# Greasy Patch, Charged Rim: An Antibody Fv on a Plasmid Stabilization Protein

The target is a plasmid stabilization system protein from Archaeoglobaceae, and the binder is an antibody Fv, a VH paired with a VL. The site poses a mixed chemical problem: a small hydrophobic patch lies among lysines, an arginine and aspartates. A binder must bury the greasy part without leaving the charges unanswered. Every structure and every outcome below is computed, not measured, so whether any of these designs binds is unknown.

Target sequence: MNEVLLHKRVVKFLDKLDKRRKESILKVLKSLENFPLIRADIKKIGNRTYRMRTGDLRIIFDYIKDEDKIFVKLVDFRGKVYKKM

Starting design: VH: DVQLQESGPSLVKPSQTLSLTCSVTGDSIKRGYWSWIRKFPGNRLEYMGYVNYSGSTNYNPSLKSRISITRDTSKNQYYLDLNSVTTEDTATYYCANLLKGYWGQGTLVTVSA VL: DIVLTQSPATLSVTPGNSVSLSCRASQSVTWRLHWYQQKSHESPRLLIKFMDDLDSGIPSRFSGSGSGTDFTLSINSVETEDFGMYFCQQFVEGAFTFGGGTKLEIK

Co-folded model of the target and the binder:
């Protein structure tokens, strides 16, 4: 089971959301504990970097296999470009 | 370093249960996915099943009626039981963590009358 | 059930030449595909993880490519230690399966 770590900008993004929406997104992020054996819309976009899509959300994360860690780099609404990757 | 080591009998009679142990050092079986794989004569590999970090199992459907994979976290060991073996179960048996690429050295088990 | 079909079954090559090994899945496995090497009397060794990610310590002459149902393992300038069996393996939907293997042998 992976440890899921959040970049500071992800924490700030979540803190701007209402409670119900924040809890919904946190549940999605928690599911990454079972990556790569989860059933989700996930594409590999780099050597260690993946993009998950669910509803109107886009989630960018790194998978550090040797440490059993997921590092969530970005959570935003669909339509944002990868300019900060 | 992580090491996996298979142990158990090298000869089993038809209709008996094949029982193997995988001893793991250098990592904890409380984390990740711990599998059994076998290699038949002719170099075909077959995934048999795994036990995961929570103790939940996944089995190859072709073996589901005959296979049991269990673990003992205090010994850092996990086990294979394959019931009602036939000569077609003759193979080299490996324990492995397929997501991390860890494999044991393998143990040949011959099923013969 | 997802079936992985590897071709060719046997590939004969002179050291120094380059080769490509094929793995085709009966349905999409996305990027969830590993490549293993197994030499005689050895355990399988992970070469390429997650479709195209070279495992630590594996020579750069190995590379993986593909998507969905069609995957390729490439070996640029085959060396004598590369001869042996090569397997692809998928891990979609909580079940793992292996391809039938390709034997790489000296020509």
């Amino acid at each position: 089971m992976n440890e899921v770590l959040l970049h500071k900008r992800v924490v700030k993004f979540l803190d701007k959301l209402d409670k119900r929406r924040k809890e919904s997104i946190l549940k999605v992020l928690k599911s990454l504990e079972n990556f790569p054996l989860i059933r989700a819309d996930i594409k590999k976009i780099g050597n260690r970097t993946y993009r998950m899509r669910t509803g109107d959300l886009r989630i960018i994360f790194d998978y550090i296999k040797d440490e059993d860690k997921i590092f969530v780099k970005l959570v935003d609404f669909r339509g944002k470009v990868y300019k900060k990757m | 370093d992580v090491q996996l080591q298979e142990s158990g009998p090298s000869l089993v009679k038809p209709s008996q249960t094949l029982s193997l142990t995988c001893s793991v050092t250098g990592d904890s079986i409380k984390r990740g996915y711990w599998s059994w794989i076998r290699k038949f004569p002719g170099n075909r590999l077959e995934y048999m099943g795994y036990v995961n970090y929570s103790g939940s199992t996944n089995y190859n459907p072709s073996l589901k009626s005959r296979i049991s994979i269990t673990r003992d976290t205090s010994k850092n060991q996990y086990y294979l039981d394959l019931n009602s073996v036939t000569t077609e179960d003759t193979a080299t048996y490996y324990c492995a963590n397929l997501l991390k690429g860890y494999w044991g050295q393998g143990t040949l088990v011959t099923v013969s009358a | 059930d997802i079936v992985l079909t590897q071709s060719p079954a046997t590939l004969s090559v002179t050291p120094g030449n380059s080769v490509s090994l094929s793995c085709r899945a009966s349905q999409s496995v996305t990027w969830r595909l590993h490549w293993y090497q197994q030499k005689s009397h050895e355990s399988p060794r992970l070469l390429i993880k997650f479709m195209d990610d070279l495992d630590s310590g594996i020579p750069s002459r190995f590379s993986g490519s593909g998507s969905g149902t069609d995957f390729t393992l490439s070996i640029n300038s085959v060396e004598t230690e590369d001869f042996g069996m090569y397997f692809c393996q998928q891990f979609v939907e909580g079940a793992f399966t292996f391809g039938g293997g390709t034997k790489l042998e000296i020509k």

Numbering runs sequentially along each chain, not by an antibody scheme. The hydrophobic patch centers on the target's F35, P36 and L37, with I42 nearby. Around it lie the target's R39, K43, K44 and K65, and its acidic D66 and D68. In the starting model, VL W31, F50, F91 and F96 cover much of the patch with VH Y33 and L99, while VH K100 forms a salt bridge with the target's D68. Each step below applies its changes to the current lead, which at first is this starting design.

## 1. VH R31I + VL F50Y

This step joins R31I in CDR-H1 to F50Y in CDR-L2. Affinity after the pair is predicted to stand far below that of the current lead, which stays as it is. Before the changes, VH R31 only just reaches the target's D68, while VL F50 lies against P36, Y63 and K65. Afterwards the model places neither new side chain with confidence. Isoleucine cannot offer D68 a positive charge, which may contribute, but the pair leaves the two effects unseparated.

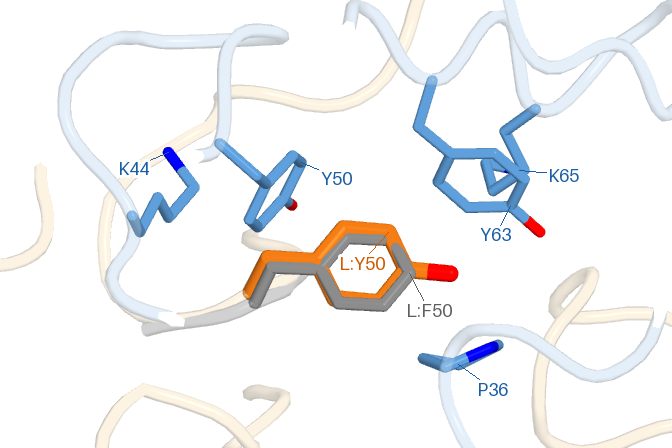
Close-up of VL F50Y, with the old side chain in gray, the new one in orange and target residues including P36, Y63 and K65 in blue. Here and below, any dashes link polar atoms that lie close in one sampled model; the description keeps to bonds found in a majority of the models.

## 2. VH G32A + VH K100S

Here G32A in CDR-H1 comes with K100S in CDR-H3. In the presence of both, binding to the target appears diminished in the prediction, and the starting design remains the lead. VH G32 touches the target's M1 only lightly. VH K100 does more: its backbone hydrogen-bonds to K65 and its side chain forms a salt bridge with D68. Neither replacement is confidently placed. Serine is uncharged and cannot replace that salt bridge, a likely part of the loss, though the step does not isolate it from G32A.

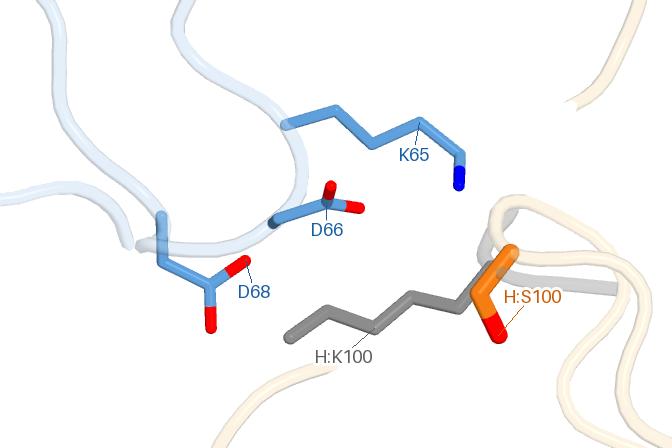
Close-up of VH K100S, with the target's K65, D66 and D68.

## 3. VL F50M

F50M changes the CDR-L2 phenylalanine alone. As long as it is included, the binder is predicted to track the current lead closely, so the lead does not change. VL F50 packs against the target's P36, Y63 and K65; M50 keeps only the contact with P36. The backbone hydrogen bond from VH K100 to K65 also disappears from the model. Methionine is still sizeable and nonpolar, which may be why the smaller contact set costs little here.

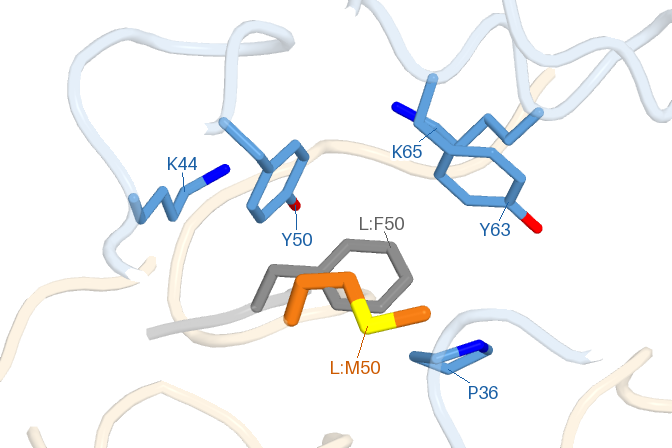
Close-up of VL F50M, with target residues including P36, Y63 and K65.

## 4. VH Y53F

Y53F removes a hydroxyl from a tyrosine in CDR-H2. Affinity after this change is predicted to stand about level with that of the current lead, which is retained. VH Y53 packs against the target's M1 and N34 and hydrogen-bonds to N34. F53 keeps the contact with M1 but loses those with N34. Elsewhere, VH R31 gains a salt bridge with D68. The aromatic ring survives, and the new salt bridge may offset the lost hydrogen bond.

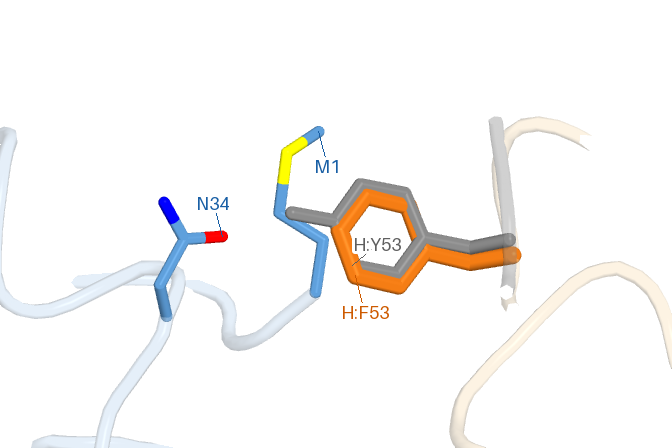
Close-up of VH Y53F, with the target's M1 and N34.

## 5. VH Y53W

Y53W puts a larger aromatic side chain at the same CDR-H2 position. In its presence, binding to the target appears essentially unaffected in the prediction, and the starting design is still the lead. Like the tyrosine, W53 packs against the target's M1 and N34, but without the hydrogen bond to N34. The salt bridge between VH R31 and D68 appears again. Tryptophan's extra surface brings no predicted advantage, perhaps because it meets the same two residues the tyrosine already covers.

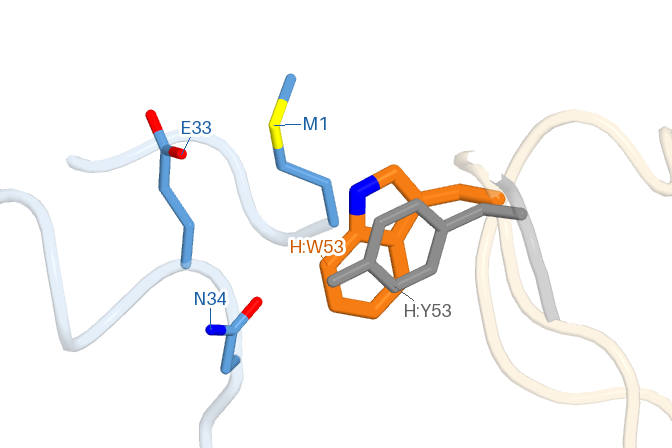
Close-up of VH Y53W, with target residues including M1 and N34.

## 6. VH K100N + VL F50W

K100N in CDR-H3 is combined with F50W in CDR-L2. As long as both are included, the binder is expected to underperform the current lead by a wide margin, so neither is kept. The original VH K100 pairs with the target's D68 and, through its backbone, with K65; VL F50 packs on P36, Y63 and K65. The model gives no trustworthy placement for N100 or W50. Asparagine is polar but uncharged, so it cannot rebuild the salt bridge, which is a plausible factor. Tryptophan's greater bulk could be another, and the pair does not say which matters more.

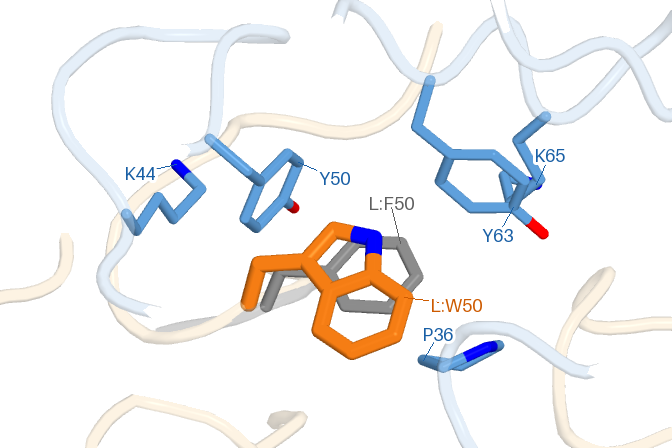
Close-up of VL F50W laid onto the earlier design's pose, with target residues including P36, Y63 and K65.

## 7. VH Y53N

Y53N replaces the CDR-H2 tyrosine with a small polar side chain. Affinity after the change is predicted to stand about level with that of the current lead, which carries on unchanged. N53 still packs against the target's M1, but both the packing and the hydrogen bond to N34 are gone. Phenylalanine, tryptophan and asparagine thus all come out about even with tyrosine here, which suggests that this edge of the interface contributes little to the predicted affinity.

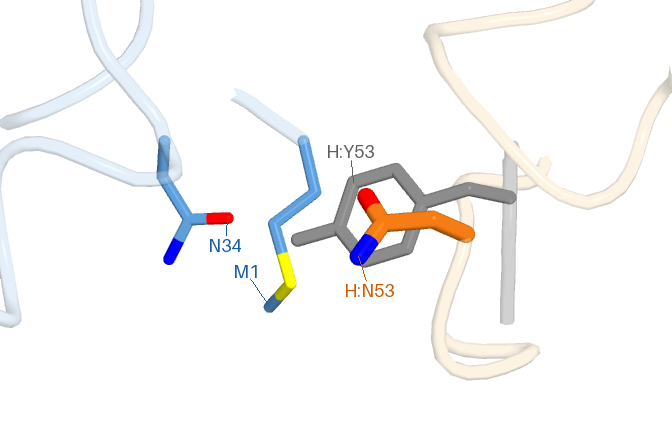
Close-up of VH Y53N, with the target's M1 and N34.

## 8. VL E93G

E93G strips the side chain from an acidic residue in CDR-L3. In its presence, binding to the target appears roughly unaffected in the prediction, and the lead stays put. VL E93 packs on the target's R39 and forms a salt bridge with it; G93 makes only slight contact with L37 and R39. Losing an ion pair might be expected to hurt. That it does not suggests this one adds little, though the contacts do not show why.

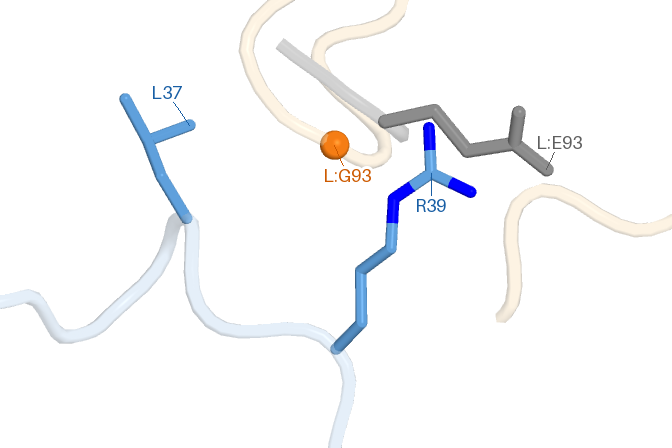
Close-up of VL E93G, with the target's L37 and R39.

## 9. VH Y33M

Y33M exchanges a CDR-H1 tyrosine for methionine. As long as it is included, the binder is predicted to track the current lead closely, so the starting design still leads. VH Y33 packs on the target's L37, whereas M33 makes only a faint contact there. Methionine is nonpolar and so remains compatible with a leucine neighbor, which may help explain the small effect.

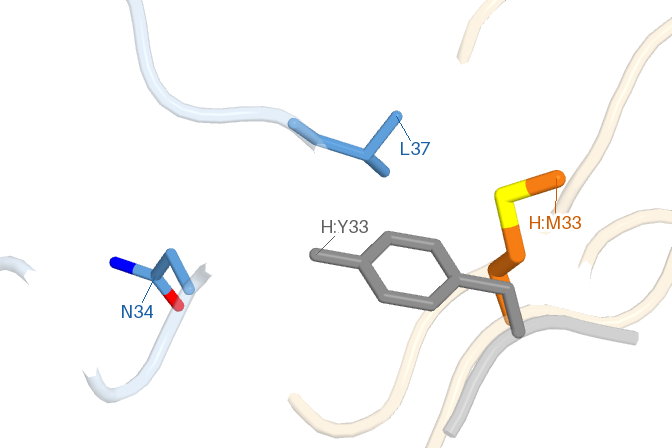
Close-up of VH Y33M, with the target's N34 and L37.

## 10. VH G32N

G32N gives a side chain to the glycine in CDR-H1. Affinity after this change is predicted to stand above that of the current lead, so N32 is carried forward in a new lead. The glycine had only a light contact with the target's M1; N32 hydrogen-bonds to D68. VH R31 now packs on D68 and forms a salt bridge with it, while VH D27 brings an unhelpful like charge nearby. VL F50 loses its contact with P36. The R31 salt bridge also appeared with Y53F and Y53W without a gain, so the asparagine's own polar contact with D68 is the likelier source of the improvement.

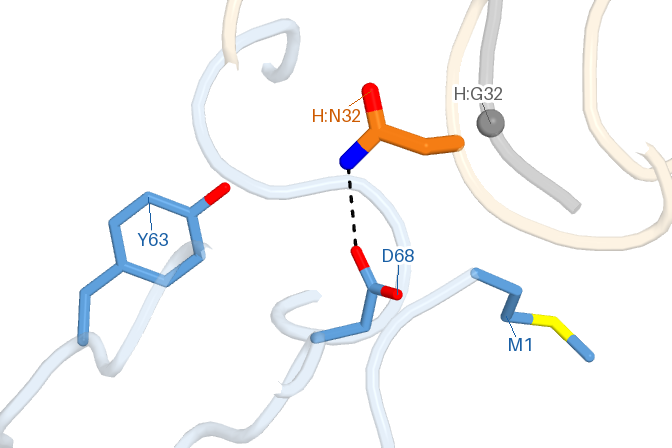
Close-up of VH G32N, with the target's M1, Y63 and D68.

## 11. VL F50V + VL F91W

Two light-chain aromatics change together: F50V in CDR-L2 and F91W in CDR-L3. In their presence, binding to the target appears strongly diminished in the prediction, and the lead with N32 stands. In that lead, VL F50 packs on the target's K44, Y63 and K65, and VL F91 on P36 and L37. Neither V50 nor W91 is confidently placed. Valine is much smaller than phenylalanine and tryptophan is larger, so a poorer fit at either position could be responsible.

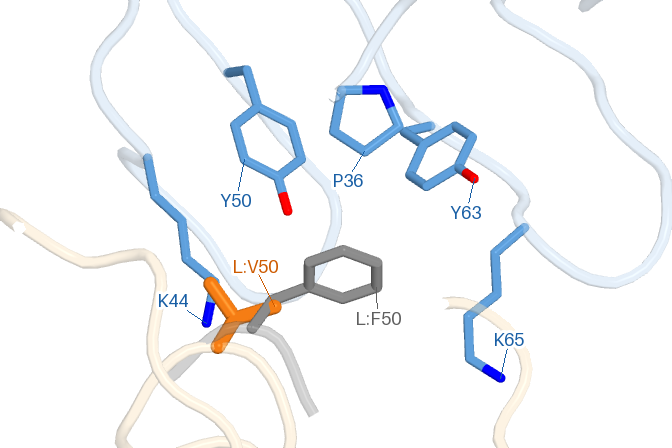
Close-up of VL F50V, with target residues including K44, Y63 and K65.

## 12. VL F50I

F50I tests a branched aliphatic side chain on its own in CDR-L2. As long as it is included, the binder is predicted to underperform the current lead, so F50 is kept. I50 still packs on the target's K44 and Y63, and its backbone gains a hydrogen bond to K44, but the packing on K65 is lost. Isoleucine is smaller than phenylalanine and lacks its flat aromatic face, a reasonable explanation for the weaker prediction despite the added hydrogen bond.

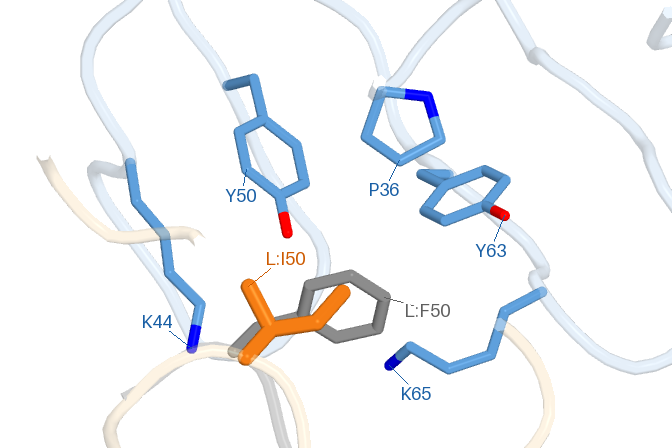
Close-up of VL F50I, with target residues including K44, Y63 and K65.

## 13. VH Y102W

Y102W enlarges an aromatic residue in CDR-H3. Affinity after this change is predicted to stand below that of the current lead, which therefore keeps its tyrosine. VH Y102 hydrogen-bonds to the target's D66, while W102 has no lasting contact with the target. Some contacts appear: VH K100 hydrogen-bonds to the backbone of K65, VL F50 packs on P36 and VL E93 on R39. Others vanish, among them the packing and salt bridge of VH R31 with D68 and a hydrogen bond from VL R32 to the backbone of I38. The weaker hold on the two aspartates probably outweighs the gains.

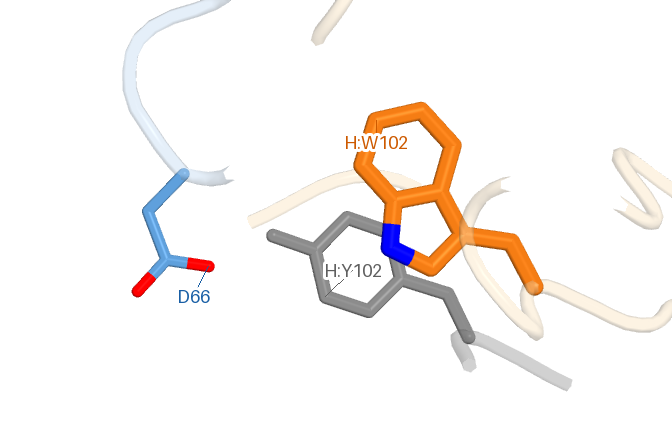
Close-up of VH Y102W, with the target's D66.

## 14. VL D55E + VL V92S

D55E in CDR-L2 is paired with V92S in CDR-L3. In the presence of both, binding to the target appears enhanced in the prediction, and both enter the new lead alongside VH N32. VL D55 only grazes the target's K65; E55 forms a salt bridge with it, though it also sits near the like-charged D66. VL position 92 has no steady target contact before or after. Glutamate carries the same charge on a longer side chain, which may let it engage K65. The contacts favor E55 as the source, but S92 was not tested separately.

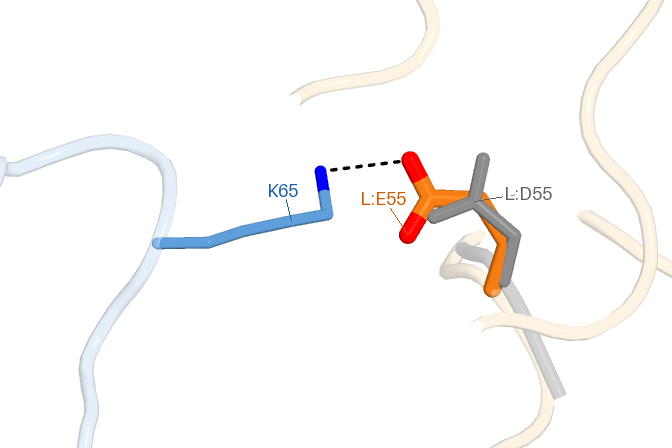
Close-up of VL D55E, with the target's K65.

## 15. VH Y53F + VL F91I

Y53F in CDR-H2 returns, now with F91I in CDR-L3. As long as both are included, the binder is expected to underperform the current lead, so neither is adopted. VH F53 keeps its contact with the target's M1 but loses the hydrogen bond to N34. VL F91 packs on P36 and L37, while I91 only brushes L37. Because Y53F alone was about neutral in the starting design, the loss of aromatic surface at VL 91 is the likelier cause, though the lead has changed since then.

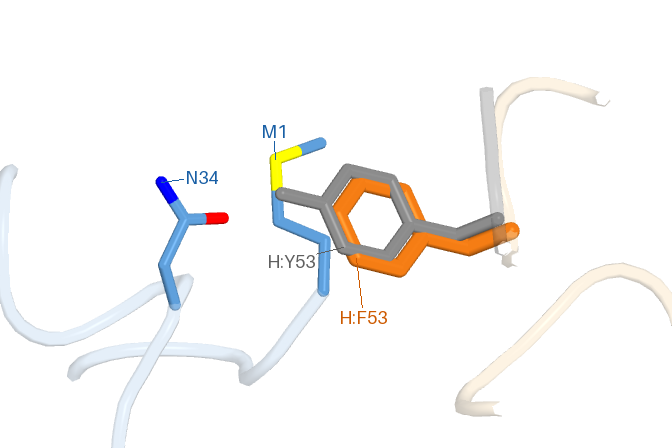
Close-up of VH Y53F, with the target's M1 and N34.

## 16. VL F50M + VL F91I

F50M and F91I replace two light-chain aromatics at once. Affinity after the pair is predicted to stand far below that of the current lead, which is left intact. M50 contacts the target's P36 and K44 but loses Y63 and K65, and I91 has only weak contact with P36 and L37. VH R31 also loses its packing and salt bridge with D68, and VL K49 comes near the like-charged K65. F50M alone was about neutral in the starting design, so the trouble may come from I91, from the combination or from the changed background. Less aromatic surface over the patch is a plausible common thread.

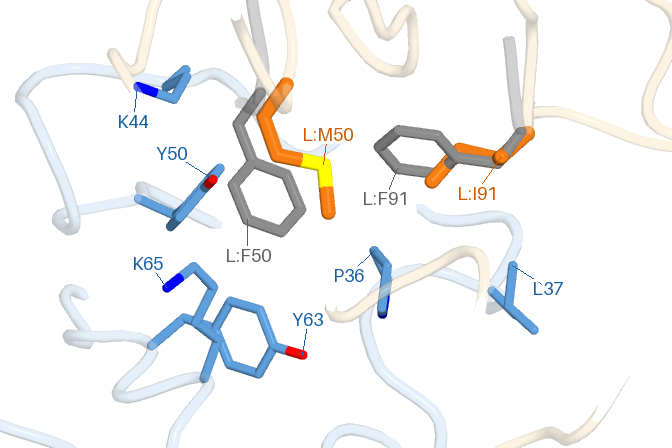
Close-up of VL F50M + F91I, with target residues including P36, L37, K44, Y63 and K65.

## The final design

The last lead is the best design overall. It carries VH G32N with VL D55E and V92S, and its predicted affinity is far better than that of the starting design. The modelled interface itself deserves only moderate confidence.

Final design: VH: DVQLQESGPSLVKPSQTLSLTCSVTGDSIKRNYWSWIRKFPGNRLEYMGYVNYSGSTNYNPSLKSRISITRDTSKNQYYLDLNSVTTEDTATYYCANLLKGYWGQGTLVTVSA VL: DIVLTQSPATLSVTPGNSVSLSCRASQSVTWRLHWYQQKSHESPRLLIKFMDDLESGIPSRFSGSGSGTDFTLSINSVETEDFGMYFCQQFSEGAFTFGGGTKLEIK

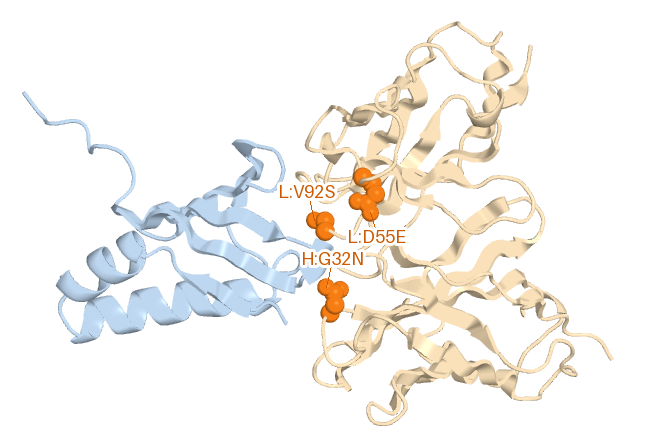
The whole final complex, with the target in pale blue, the binder in pale orange and the side chains that differ from the start as orange spheres.

## What this target wants from a binder

The predictions favor aromatic side chains over the hydrophobic patch. VL 50 is best left as phenylalanine: isoleucine alone is worse, and tyrosine, tryptophan and valine appear only in pairs that fare far worse. Methionine alone is about neutral in the starting design, so the requirement is not absolute. VL F91 also looks worth keeping, since both pairs with isoleucine and the one with tryptophan lose ground, but no change there was tested alone. VL W31 makes the broadest contacts with the patch and was never varied, so its importance is inferred from contacts only.

The target's acidic side wants positive or hydrogen-bonding partners. VH N32 is the clearest single improvement, through D68. VH R31 and K100 can pair with the same aspartate, and it seems wise to keep their charge, although changes at both were tested only in combinations. VH Y102, which reaches D66, is preferred over tryptophan. On the basic side, a glutamate at VL 55 suits K65, with the reservation that it arrived together with S92.

Other positions look more forgiving. VH 53 accepts phenylalanine, tryptophan or asparagine with little predicted change in the starting design, and VH Y33M and VL E93G are similarly neutral there. What the predictions advise against is trimming the light-chain aromatics, removing positive charge near D68, or assuming that every added contact improves affinity.